Side-chain swaps in a minibinder against an iron-only hydrogenase system regulator

The target is a bacterial iron-only hydrogenase system regulator, or possibly one domain of it: MATTIAVIGIIVEDMSSTPKLNAILHEHRTKIVGRMGLPYRQRGVHVISIVIDAPTEEISALTDRVSELPGVHAKTAYSNVVTDG

The starting design is an 88-residue minibinder: SLEELKEILAQFIKRLFDFMKEQGWGDKVSEIALLAPNVIVDLLADEGFVTKEEKKELQKFLKKAVKEVNPDYDLVIDGDKVTIKKVN

Here is the predicted structure of the unmutated complex.
Amino acid sequence: MATTIAVIGIIVEDMSSTPKLNAILHEHRTKIVGRMGLPYRQRGVHVISIVIDAPTEEISALTDRVSELPGVHAKTAYSNVVTDG
Amino acid sequence: SLEELKEILAQFIKRLFDFMKEQGWGDKVSEIALLAPNVIVDLLADEGFVTKEEKKELQKFLKKAVKEVNPDYDLVIDGDKVTIKKVN
Repeated sequence: MATTIAVIGIIVEDMSSTPKLNAILHEHRTKIVGRMGLPYRQRGVHVISIVIDAPTEEISALTDRVSELPGVHAKTAYSNVVTDG
Repeated sequence: SLEELKEILAQFIKRLFDFMKEQGWGDKVSEIALLAPNVIVDLLADEGFVTKEEKKELQKFLKKAVKEVNPDYDLVIDGDKVTIKKVN
């Protein structure tokens, strides 16, 4: 199955969603190449960046699941790099 | 403030370059990973945390910040498309 590399940017406004967010990301941990988090103290939000190598459908589904959490926003940039799994 | 956000993004870019070295990523993966700050800026604008004008200022800042940290990479803005390219 062909995979691609993408970057998922995540903003967390509602920290009560953090446990569920972490659980969702953990489910995909074998596909996550890198994860970085930064607090944005002025607004009381956290910024999370995920580099993921997975089938496009899985990446899209992950982005949607994360965005469904209260006070969590996500956006994905896809690369032109296609990998053969 | 916009200035605090610039500081956060500059720090993010520095950590990304350090992280890329630690992971041993090739150029193609690195170019994608370096889009992360712009993805965050786009998301901030989409959700109303920054204005459209502030988004453009932040994108120009990202281009400058990437080049300052590692001049081998450039954030290229072409209309509404933003990419990272390794130069040299």

The site lies mainly on the target's strands, where V7, I11, M36, L38 and V47 form a nonpolar surface. Around them are the target's polar E13, Q42, R43, H73 and K75. The binder's first helix lays I8 and F12 across the stretch from target M36 to Y40. Its second helix brings I40, L43 and L44 to the region around target G9 and I11, and F49 follows in a loop.

All structures and binding outcomes described here are computed predictions, and none comes from an assay. Each variant is built on the running best, initially the starting design, and compared with it. Swaps always name binder residues.

1. L43T, in the second helix, is predicted to bind more weakly. The leucine nestles among target I10, I11, H73, A74 and K75, whereas threonine reaches only I11 and H73. A shorter, more polar side chain probably leaves this patch poorly filled, and L43 stays.

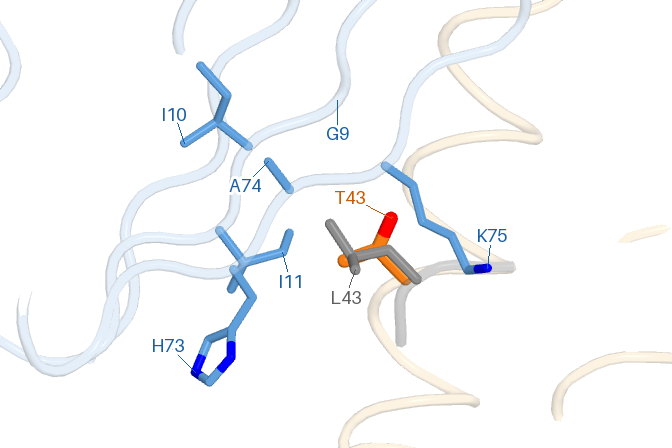
L43T near target I10, I11, H73, A74 and K75, with the old side chain in gray, the new one in orange and target residues in blue. Here and below, any dashes link polar atoms that lie close in one sampled model; a bond that most other predictions lack is treated as absent in the text.

2. V39L leaves predicted binding about the same. Valine at this second-helix position meets target K75, and leucine extends to V7, T76 and A77 as well. Touching more of the target does not necessarily improve a design, and the swap is not kept.

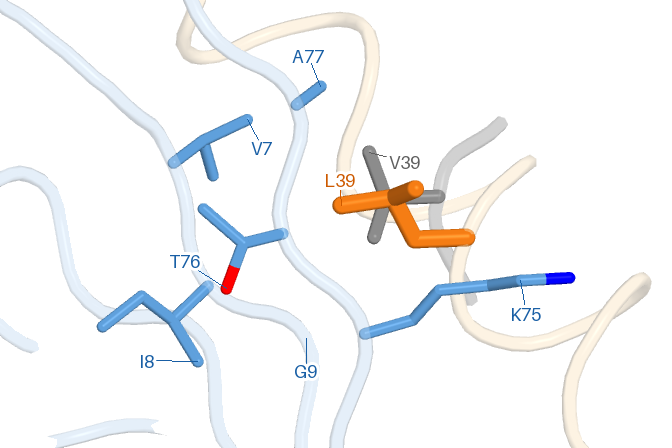
V39L beside target V7, K75, T76 and A77.

3. S30A/D42L/E47Y, all in the second helix, has an essentially neutral predicted effect. Position 30 has no lasting contact in either form, and position 42 stays against target K75. Tyrosine at 47 still lies against target H73 but lacks the glutamate's hydrogen bond to it. The swaps may each matter little or may offset one another, and none is carried forward.

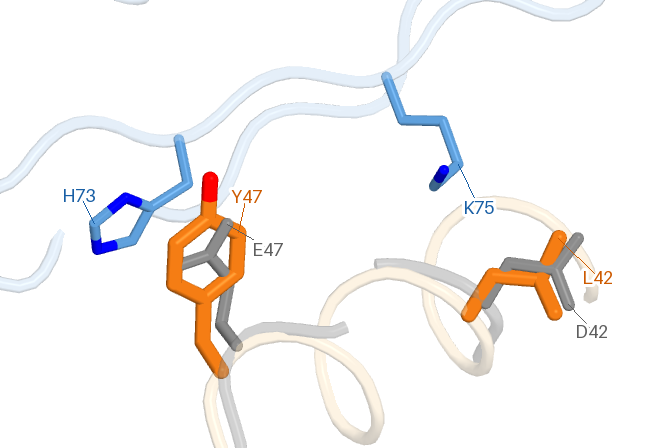
E47Y and D42L with target H73 and K75.

4. F49Y is predicted to bind more tightly. The loop phenylalanine rests against target E13 and R43. Tyrosine preserves those contacts, reaches target V45 and forms a hydrogen bond to E13. Its hydroxyl plausibly suits this polar edge of the site while the ring continues to supply packing. This variant becomes the running best.

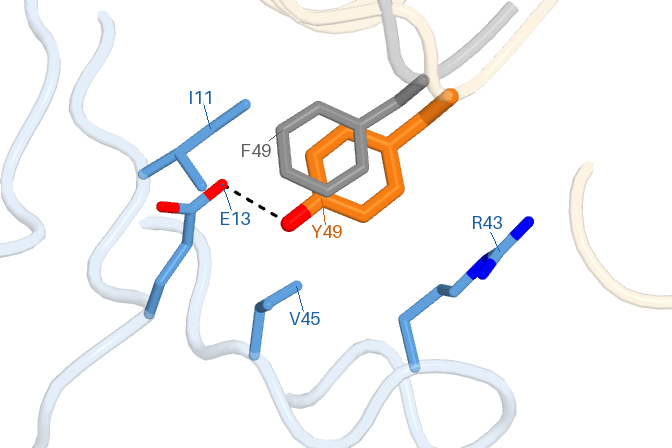
F49Y among target I11, E13, R43 and V45.

5. R15D, in the first helix, makes little difference to predicted binding. Arginine leans on target M36 and hydrogen-bonds to the backbone of G37, while aspartate only grazes M36. Since even a charge reversal is tolerated, the arginine's contacts seem to contribute little on balance. The running best keeps R15.

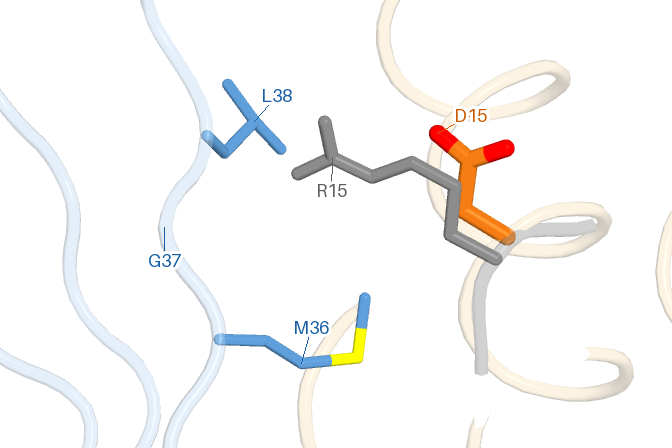
R15D near target M36, G37 and L38.

6. With D42N, predicted binding is again about level. Both side chains touch target K75 from the second helix, so a negative charge here appears dispensable, perhaps because binder D46 supplies the salt bridge to that lysine. The swap is not adopted.

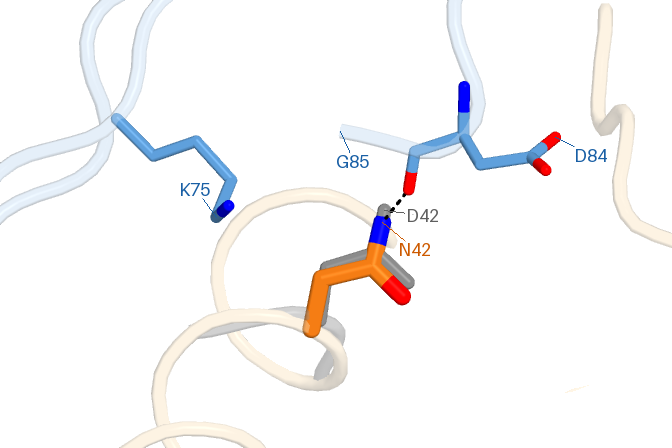
D42N with target K75, D84 and G85.

7. Y49G has a negative predicted effect. Glycine gives up the tyrosine's hydrogen bond to target E13 and its contacts with E13, R43 and V45. Binder R15 also loses its hydrogen bond to the target backbone. The loop seems to need a side chain that can reach the target, and Y49 remains.

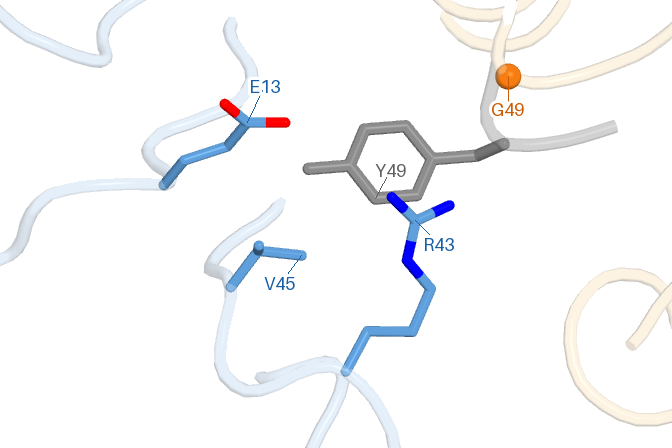
Y49G facing target E13, R43 and V45.

8. E47L is predicted to bind much more tightly. The second-helix glutamate hydrogen-bonds to target H73, but in the running best it also sits near target E13, another negative charge. Leucine forgoes the bond, stays against H73 and reaches target I11. Relief of repulsion and better nonpolar packing probably outweigh the lost bond. In the first helix, E4 also gains contacts with target Y40 and R41. E47L joins F49Y in the running best.

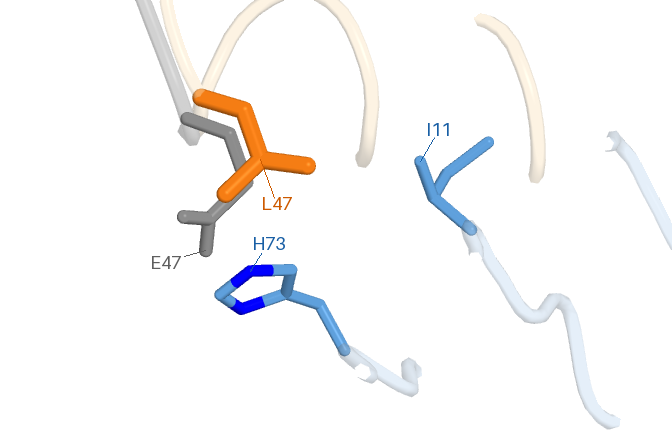
E47L beside target I11 and H73.

9. For I8H/F12I/A36F, the predicted effect is strongly negative. In the first helix, H8 keeps target Y40 but loses L38, and I12 retains only L38 from the phenylalanine's contacts with target M36, L38, V47 and S49. In the second helix, F36 spreads over target V7, G9, M36 and V47 to S49, where alanine made only glancing contact. The new ring may fail to repay the first helix's losses or may itself crowd the interface. All three swaps are dropped.

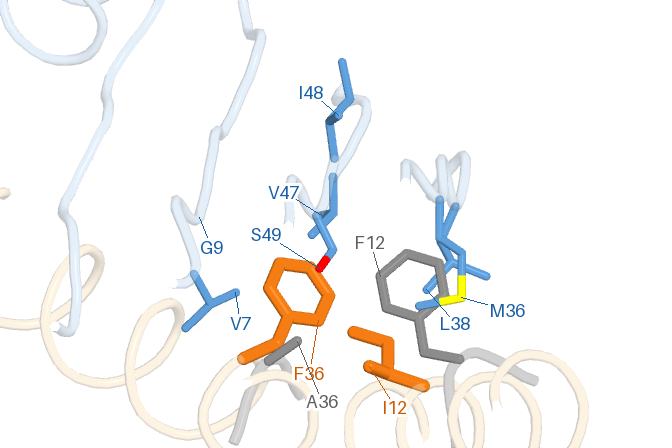
A36F and F12I against target V7, G9, M36, L38, V47, I48 and S49.

10. I8W/F12S/W25I is predicted to bind far more weakly. Tryptophan at 8 trades target Y40 for V47, serine at 12 merely brushes target M36, and isoleucine at loop position 25 still meets target V33. Removal of the F12 ring from a nonpolar surface, shared with the previous variant, is a likely cause, although neither variant isolates it. The running best is unchanged.

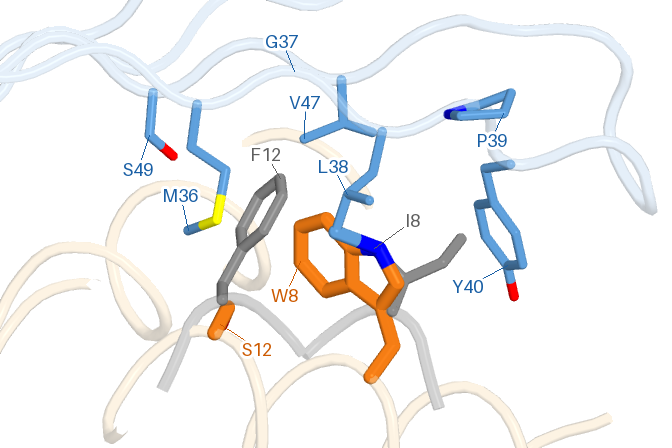
F12S and I8W near target M36, L38, Y40, V47 and S49.

11. E4P/V39I/L47G has a large negative predicted effect. Proline loses the hydrogen bonds from E4 to the backbone of target R41 and Q42, and glycine loses the contacts of L47 with target I11 and H73. Isoleucine at 39 adds contacts with target G9 and A77. The losses probably dominate, and proline and glycine can also unsettle helices, but no single swap can be blamed. None is retained.

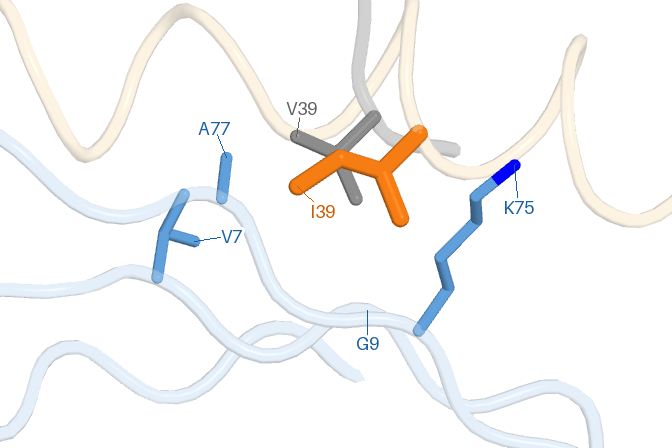
V39I beside target V7, G9, K75 and A77.

12. L43F is predicted to bind much more weakly. The ring keeps most of the leucine's neighbors, exchanging target I10 for G9, while distant binder E4 loses its hold on target Y40 and R41. The local contacts hardly explain so large a drop, though the extra bulk may shift how the binder sits. Leucine stays, having outperformed both a smaller and a larger residue.

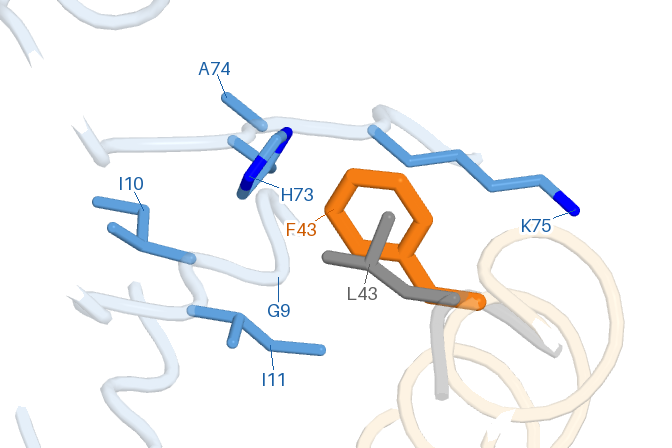
L43F among target G9, I10, I11, H73, A74 and K75.

13. The predicted effect of W25V/A33L/L47Q is strongly negative. Valine loses the loop's contact with target V33, while leucine at 33, in the second helix, settles against target V51. Glutamine at 47 restores a hydrogen bond to target H73 but gives up I11. This fits the idea that nonpolar contact matters more than that bond, although the other swaps may contribute. The variant is set aside.

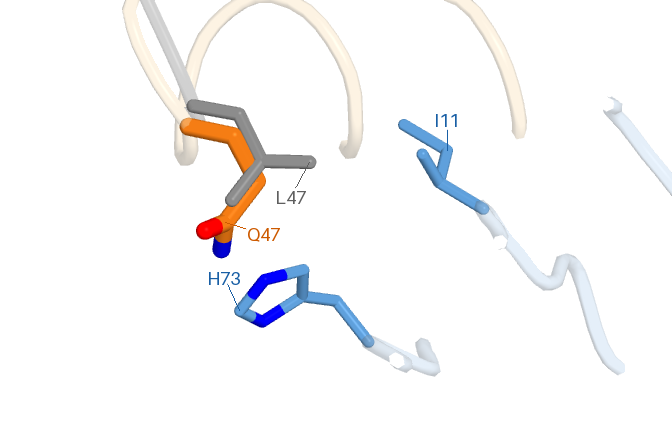
L47Q with target I11 and H73.

14. F19Q/Q23N/I40M is predicted to bind more tightly. In the first helix, glutamine replaces the phenylalanine's contact with target G34 by a hydrogen bond to the backbone of R35. N23 lightly touches target V33, where Q23 had no stable partner. In the second helix, methionine keeps the isoleucine's contacts with target G9 and V47 and extends to I11 and I48. Either the new bond or the longer, flexible nonpolar chain could account for the gain. All three swaps enter the running best together.

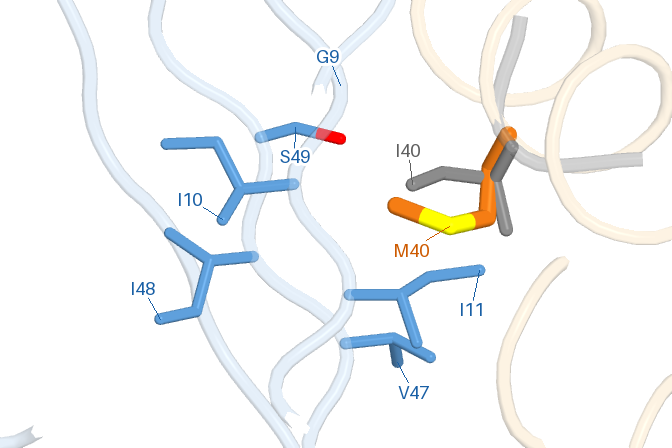
I40M against target G9, I11, V47 and I48.

15. L47F is predicted to bind far more weakly. Phenylalanine still meets target H73 but no longer I11. Binder M40 also loses target I11, and binder L43 loses target K75. The rigid ring seems to fit poorly and disturb its neighbors, which suggests that being nonpolar is not enough here. L47 stays.

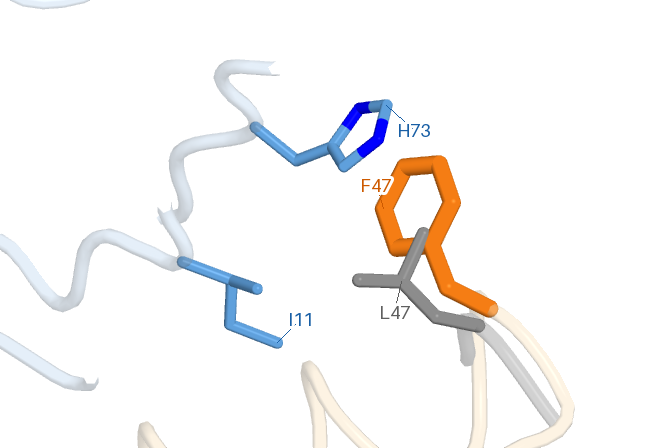
L47F next to target I11 and H73.

16. L44I, in the second helix, has a negative predicted effect. Leucine spans target I11 and Y40, whereas isoleucine touches only I11, and binder Y49 loses target V45. The two side chains are the same size, so the position of the branch probably makes the difference. L44 is kept.

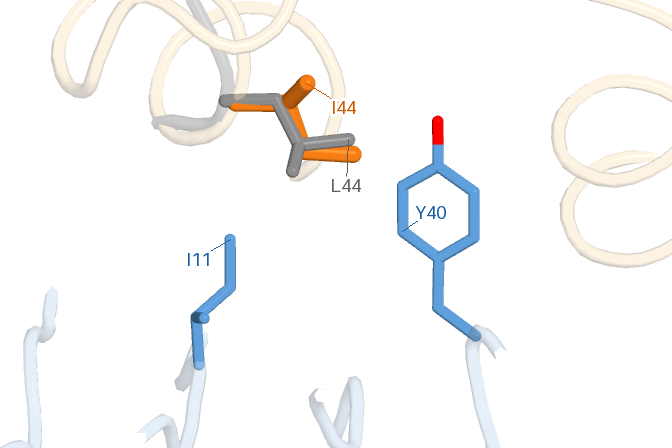
L44I with target I11 and Y40.

The best design overall is variant 14, which carries F19Q/Q23N/I40M/E47L/F49Y. It has a confidently modelled interface and is predicted to bind much more tightly than the starting design.

Its sequence is: SLEELKEILAQFIKRLFDQMKENGWGDKVSEIALLAPNVMVDLLADLGYVTKEEKKELQKFLKKAVKEVNPDYDLVIDGDKVTIKKVN

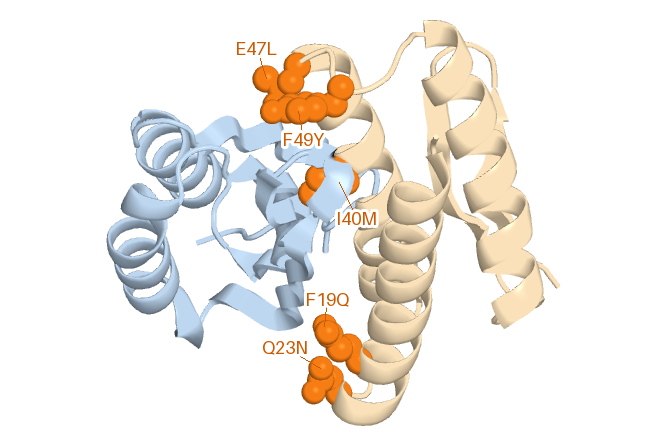
The whole final complex, with the target in pale blue, the binder in pale orange and the side chains that differ from the start as orange spheres.

Against this target, the predictions favor well-fitted aliphatic side chains around target I11: leucine at binder positions 43, 44 and 47, and possibly methionine at 40. At the polar edge they favor tyrosine at 49, hydrogen-bonded to target E13. Combined swaps give less direct support for nonpolar I8 and aromatic F12 over target L38, for W25 against target V33, and for E4 and Q19 as hydrogen-bond partners of the target backbone. Binder positions 15, 39 and 42 tolerate the single swaps tried there without gain.

The predictions disfavor an acidic side chain at 47 close to target E13, phenylalanine in place of leucine at 43 or 47, threonine at 43, isoleucine at 44 and glycine at 49. In the nonpolar center of this site, they favor a matching shape over added bulk.